A lysine in a short loop between two strands is the landmark of this site on an SH3 domain-containing protein from Gammaproteobacteria. The binder is a nanobody (VHH). Everything said here about structure and binding comes from computation, not experiment.

Target: MKLSLLKLEDKISTPMKILTVIKRHQSNYPHPISFKKGDILSVGRRDEEYEGWLRVTTKDGNEGWAPEQYINVRSRYGIAMENYCAKELDTYVGEQLLVLHELNEWVWVKNSNERCGWVPLKTTK

Starting nanobody: QVQLVESGGGLVQAGDSLRLSCAASGRTDGIILMGWFRQAPGKERERVASILLDLDLTDYADSVKGRFTISRDNAKRTLYLQMNTLKPEDTAVYYCAAKREGEPMYWGQGTQVTVSS

In silico complex, binder last:
Amino acid sequence: MKLSLLKLEDKISTPMKILTVIKRHQSNYPHPISFKKGDILSVGRRDEEYEGWLRVTTKDGNEGWAPEQYINVRSRYGIAMENYCAKELDTYVGEQLLVLHELNEWVWVKNSNERCGWVPLKTTK
Amino acid sequence: QVQLVESGGGLVQAGDSLRLSCAASGRTDGIILMGWFRQAPGKERERVASILLDLDLTDYADSVKGRFTISRDNAKRTLYLQMNTLKPEDTAVYYCAAKREGEPMYWGQGTQVTVSS
């Protein structure tokens, strides 16, 4: 029983990863793109500042940045492999953010108001 | 810039068909996507149908699948929406739209479709 409990706790225990904002982030994208798995996207240029971000156009004509890992690219088009939303969070210095996952030097986080969004990893520690 | 002019709207009865046209002019080279959107009073504008021009790949909102068909005539630079089996719920202003990569969407001024029961 004790060994089984330790193995169970290891499997269900997910360490919380908390980052502290050291530099304010403010998004300039008031209409973030989103797409669903299976959607066909038009694929454009790569982001020059952060590796792994592709410019895409969704079927509603909206345009924005998405992680290449979520897109099976075929020339100038791609198939979405994951659901995705490009929403970013505005942050303040000293804010603590719960990390849900990290991708391409950005983190998808949850703040104390239960809001989720992307934040550049470099604006945190 | 791209100019889009819709036509073909009107008042019809439920079950009727209607064909909308959208004439495109200006910088029509480089358009990657065209589509039809609609906005009913008090509601947000919604996508009805779209086409990725290079792939000739169409996509439809669930509410119109099997009833509406988007198509185009490249020689006339015209986009069409064939609307069959119209319902009162299809009543809206219908907008033609075009997307050039890196530019905001281009919109027509819209054409009214009214479906009475």

Numbering is sequential along each chain rather than by an antibody scheme. Each variant is made from the template, the best design so far.

## Variant 1: L52I/K99Y

Binder Leu52 in CDR2 rests on target Tyr77, while Lys99 in CDR3 lies against target Thr57 and forms a salt bridge with Glu63. Against the template, the variant is predicted to bind far more weakly. No reliable pose emerges, and the lost charge pair is one plausible cause.

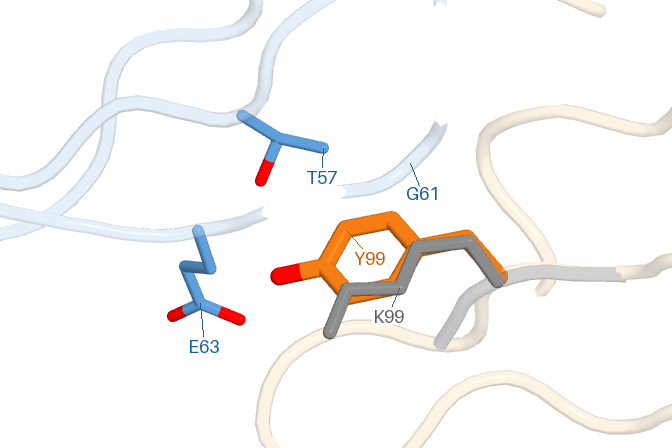
K99Y overlaid on the template pose near target Thr57, Gly61 and Glu63, with the old side chain gray, the new one orange and the target blue. These views use one predicted model apiece and draw its polar contacts as dashes; the text follows the consensus of the predictions, so the two can differ.

## Variant 2: L55S/D59G/K99I

In CDR2, Leu55 touches target Tyr77 and Asp59 pairs with the landmark, target Lys59. Binder Lys99 pairs with target Glu63. Predicted binding is severely impaired. The model cannot place the nanobody with confidence, perhaps because two salt bridges and a hydrophobic contact go at once.

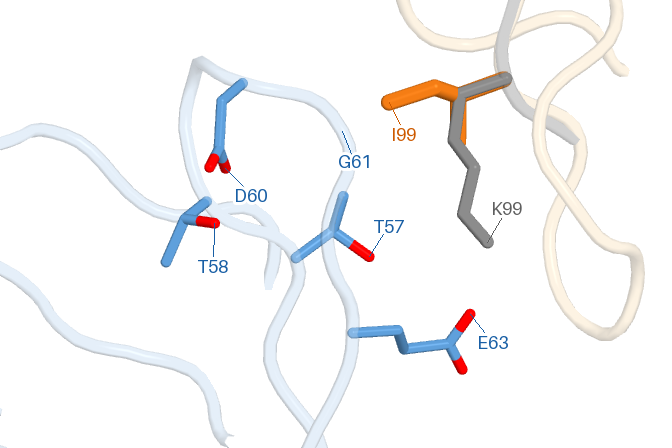
K99I overlaid on the template pose near target Thr57, Gly61 and Glu63.

## Variant 3: I32L/S50K

Ile32 in CDR1 sits on target Thr57, and Ser50 in CDR2 hydrogen-bonds to the backbone of target Lys59. The variant loses much of its predicted affinity. Its pose is uncertain, but a long, positive side chain may fit poorly beside the target's lysine.

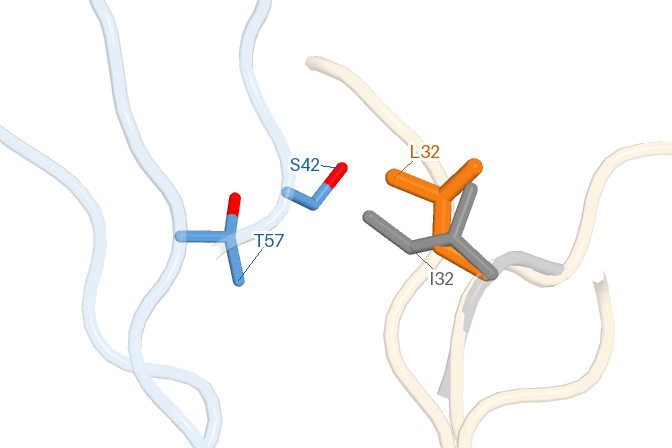
I32L overlaid on the template pose near target Ser42 and Thr57.

## Variant 4: I32R/L33I

The CDR1 neighbours Ile32 and Leu33 touch target Thr57 and Lys59, respectively. The prediction flags this variant as probably looser than the template. Binder Ile33 takes over the Thr57 contact, while Arg32 hydrogen-bonds to target Ser42 and the backbone of target Arg76. Repulsion between the two arginines may outweigh those bonds.

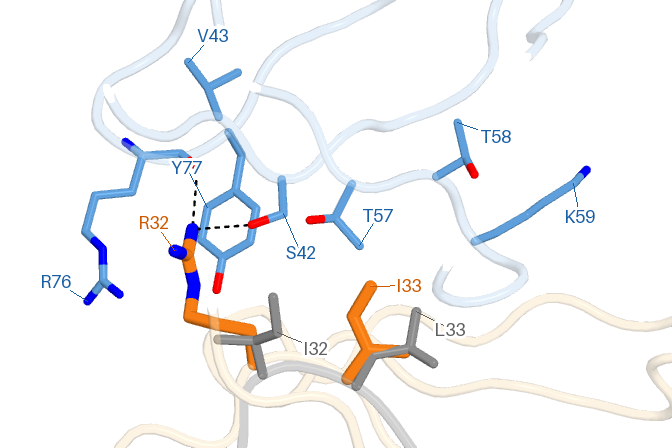
I32R/L33I with target Ser42, Thr57, Lys59 and Arg76.

## Variant 5: I32Y/G102F/E103Q

Binder Ile32 contacts target Thr57. In CDR3, the Gly102 backbone hydrogen-bonds to target Glu63, which binder Glu103 only grazes. Compared with the template, the variant binds far more weakly in the model. No dependable pose is found, and the two added rings may crowd the interface.

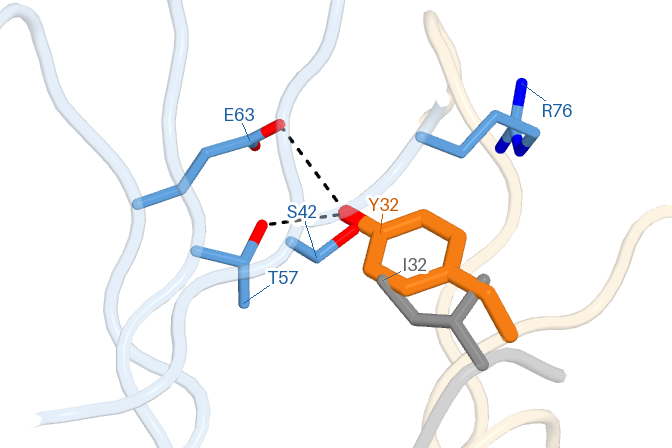
I32Y with target Ser42, Thr57, Glu63 and Arg76.

## Variant 6: L52P/G102N

Binder Leu52 meets target Tyr77, and binder Gly102 makes its backbone bond to target Glu63. Computed binding is badly impaired. The complex is unresolved, possibly because proline distorts CDR2.

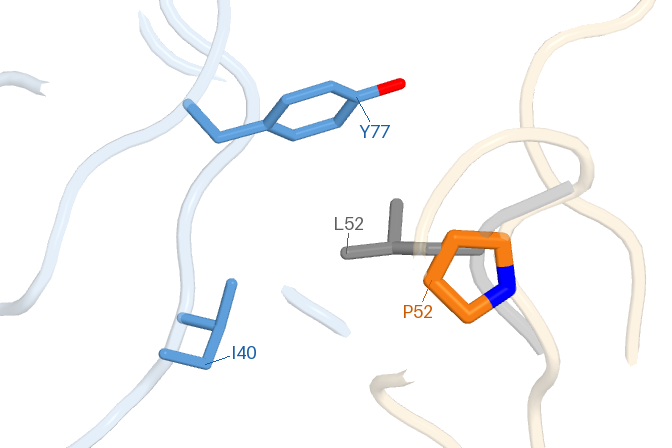
L52P overlaid on the template pose near target Ile40 and Tyr77.

## Variant 7: L55V/M105Y

Leu55 in CDR2 leans on target Tyr77, and Met105 in CDR3 on target Gly61. The variant gains predicted affinity and becomes the template.

Val55 touches both target Ile40 and Tyr77, whereas Tyr105 only brushes target Asp60 and Gly61. Elsewhere, binder Leu33 moves from target Lys59 to Gly61, binder Leu57 reaches Lys59, and binder Glu101 meets target Gly44. Framework Arg47 no longer sits by the like-charged Lys59. A better hydrophobic fit and reduced repulsion could both contribute, and neither edit can be credited alone.

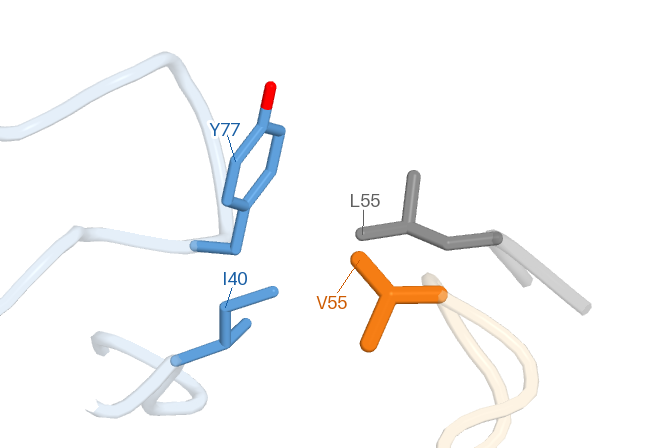
L55V with target Ile40 and Tyr77.

## Variant 8: L33E/D59E

Binder Leu33 now covers target Gly61, and binder Asp59 still pairs with target Lys59. This one is flagged as probably far looser in the model. There is no trustworthy pose, though Glu33 might be repelled by nearby target Asp60.

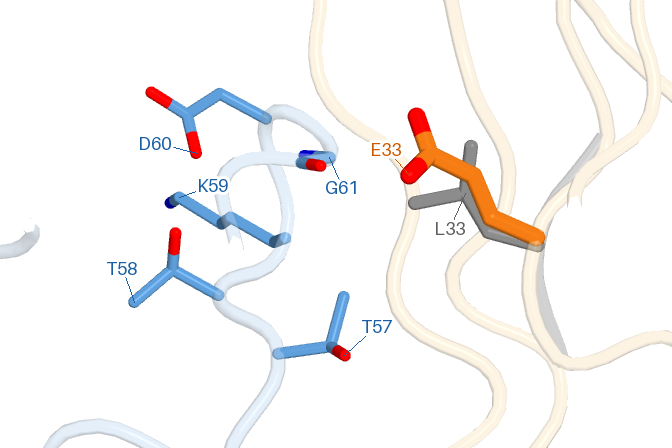
L33E overlaid on the template pose near target Thr57 through Gly61.

## Variant 9: L52Y/D59Y/R100Y

In this template, Leu52 only skims target Ile40, Ser42 and Thr57. Binder Asp59 bridges to target Lys59, and Arg100 in CDR3 grazes target Glu63. The variant is expected to bind far more weakly than the template. Its placement is uncertain, and three tyrosines may be too bulky here.

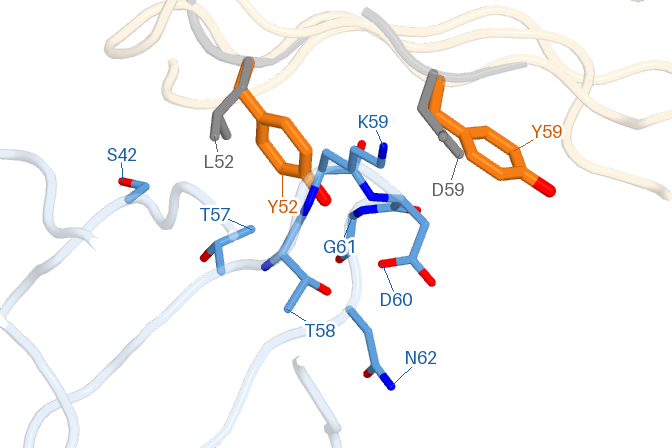
L52Y/D59Y overlaid on the template pose near target Ser42, Thr57, Lys59 and Asp60.

## Variant 10: T58S/E101S

Binder Thr58 in CDR2 hardly reaches target Lys59. Glu101 in CDR3 lies on target Gly44 and Arg55, near the like-charged Glu63, and holds target Arg45 by a salt bridge and a backbone hydrogen bond. Predicted binding is roughly preserved, and the template stays.

Ser58 remains marginal, and Ser101 trades the glutamate's contacts for a hydrogen bond to target Glu63. Lost attraction and relieved repulsion may about cancel.

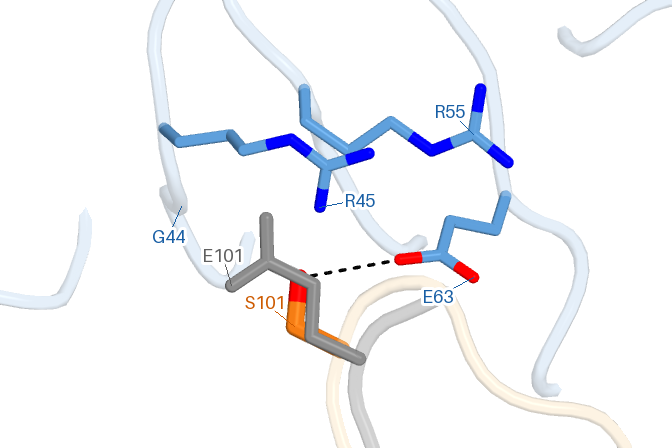
E101S with target Gly44, Arg45, Arg55 and Glu63.

## Variant 11: S50N/L52D/D54N

Within CDR2, Ser50 bonds to the target Lys59 backbone, Asp54 pairs with target Arg76, and Leu52 skims target Ile40, Ser42 and Thr57. The variant suffers a large loss of computed affinity. No convincing pose results, and a charge at position 52 may be costly in these partly nonpolar surroundings.

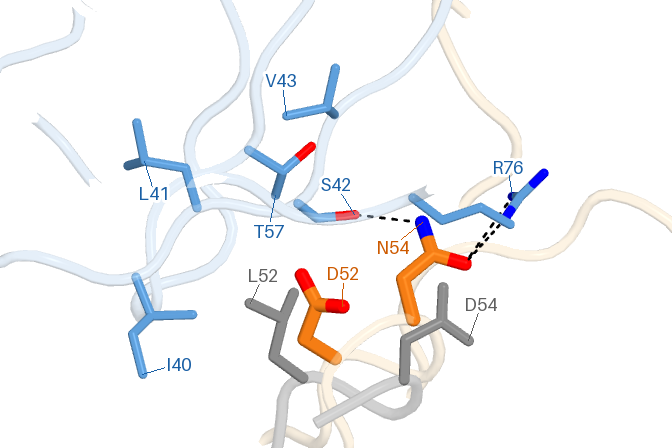
L52D/D54N with target Ile40, Ser42, Thr57 and Arg76.

## Variant 12: D59Q/Y105N

Binder Asp59 pairs with target Lys59, while binder Tyr105 lightly touches target Asp60 and Gly61. The model flags the pair as probably much looser than the template. Both edits border the same target loop, but without a reliable pose, contacts cannot explain the drop.

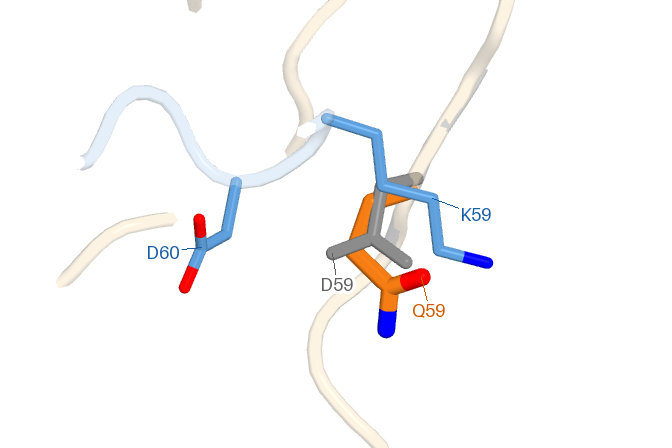
D59Q overlaid on the template pose near target Lys59 and Asp60.

## Variant 13: S50G/L52H/E101P

Binder Ser50 holds the target Lys59 backbone, Leu52 brushes target Ile40, Ser42 and Thr57, and Glu101 engages target Gly44, Arg45 and Arg55. Set against the template, the variant is predicted to bind much more weakly. The pose is undetermined. Losing the serine hydroxyl, making position 52 polar and constraining CDR3 are all possible causes.

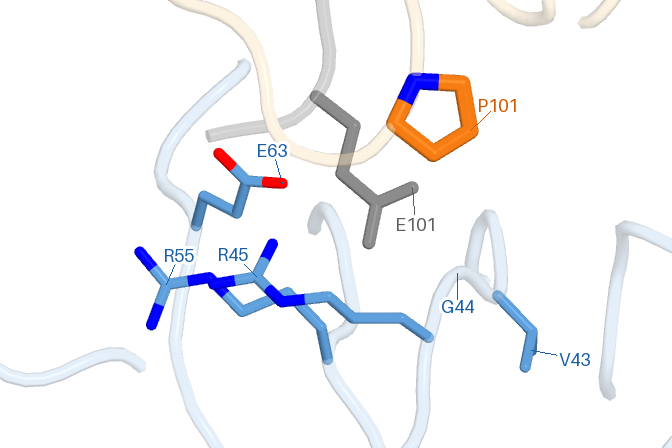
E101P with target Gly44, Arg45, Arg55 and Glu63.

## Variant 14: I32V/D54A

Binder Ile32 rests on target Thr57, and binder Asp54 forms a salt bridge with target Arg76. Modelled binding is improved, and both edits enter the template.

Val32 keeps the Thr57 contact, Ala54 only grazes target Arg76 and Tyr77, and binder Glu101 now also presses against target Arg45. The Arg76 bridge appears dispensable, perhaps because it barely repays the cost of stripping water from its charges. The contacts do not clearly explain the gain.

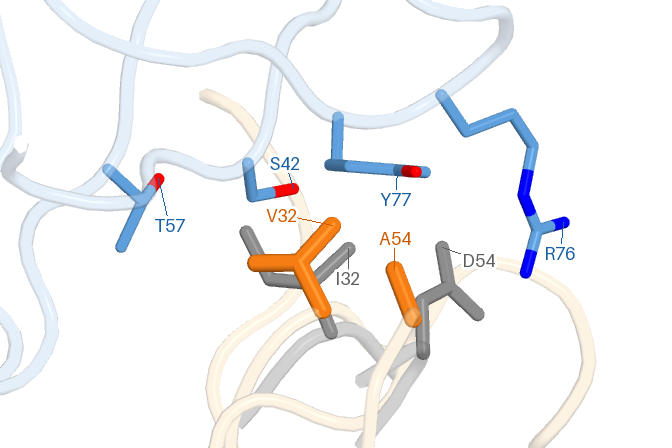
I32V/D54A with target Ser42, Thr57, Arg76 and Tyr77.

## Variant 15: L33P/E101W/G102D

Binder Leu33 touches target Gly61. Glu101 lies on target Gly44 and Arg55 and pairs with Arg45, while the binder's Gly102 backbone bonds to target Glu63. The variant gains computed affinity and becomes the template.

Pro33 contacts target Thr57 and Gly61. Trp101 spreads across target Ser42, Val43, Gly44, Arg55, Val56, Thr57 and Glu63. Asp102 forms salt bridges with target Arg45 and Arg55 and keeps the backbone bond to Glu63 despite their like charges. Binder Tyr105 gains a hydrogen bond to the target Gly61 backbone, while target Lys59 loses its contact with binder Leu57 and its salt bridge with binder Asp59.

Plausibly, the indole covers a flat patch left open by target Gly44 while the aspartate takes over the charge pairing, though no variant separates the three edits.

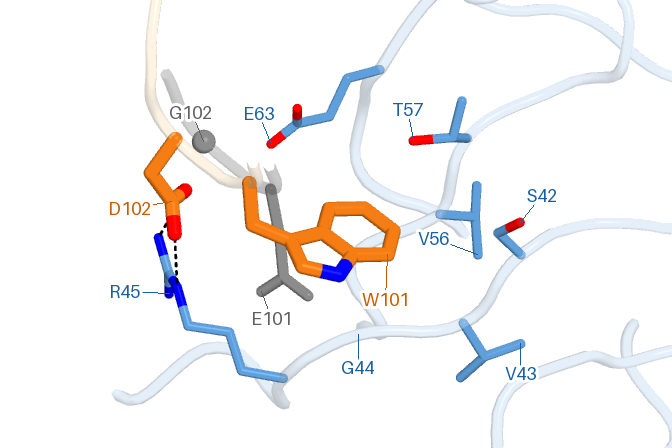
E101W/G102D with target Ser42, Gly44, Arg45, Thr57 and Glu63.

## What the predictions favor

The best design carries I32V/L33P/D54A/L55V/E101W/G102D/M105Y. It has a confidently modelled interface and is predicted to bind far better than the starting nanobody.

Final nanobody: QVQLVESGGGLVQAGDSLRLSCAASGRTDGIVPMGWFRQAPGKERERVASILLAVDLTDYADSVKGRFTISRDNAKRTLYLQMNTLKPEDTAVYYCAAKRWDEPYYWGQGTQVTVSS

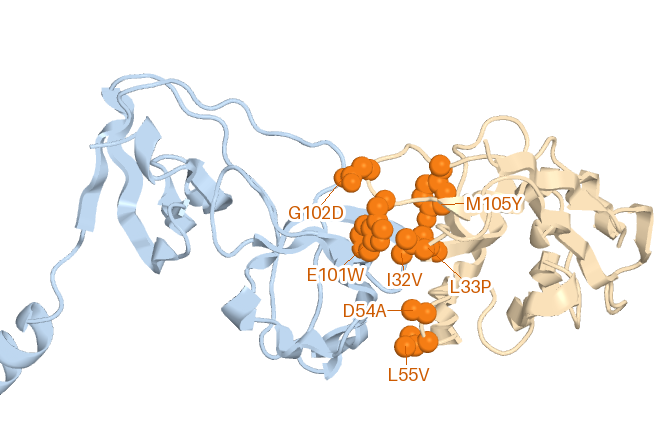
The final complex, with the target pale blue, the binder pale orange and side chains that differ from the start as orange spheres.

In CDR3, the predictions favor a broad aromatic at 101 across the target's strands, an acid at 102 facing target Arg45 and Arg55, and Lys99 opposite target Glu63. Compact nonpolar residues suit CDR1, with Val32 and Pro33 on target Thr57. In CDR2, Leu52 lies against target Leu41 and Thr57 through Lys59, while binder Val55 and Leu57 cover target Tyr77 and Ile40. Binder Ser50 and Tyr105 hydrogen-bond to the backbone of the target's lysine loop.

The predictions argue against large side chains at binder position 32, an acid at 33, and replacing binder Ser50, Leu52, Asp59 or Lys99. These cautions all come from combined edits, so each is tentative. Overall, the models favor close nonpolar packing with a few well-placed charges over keeping every salt bridge.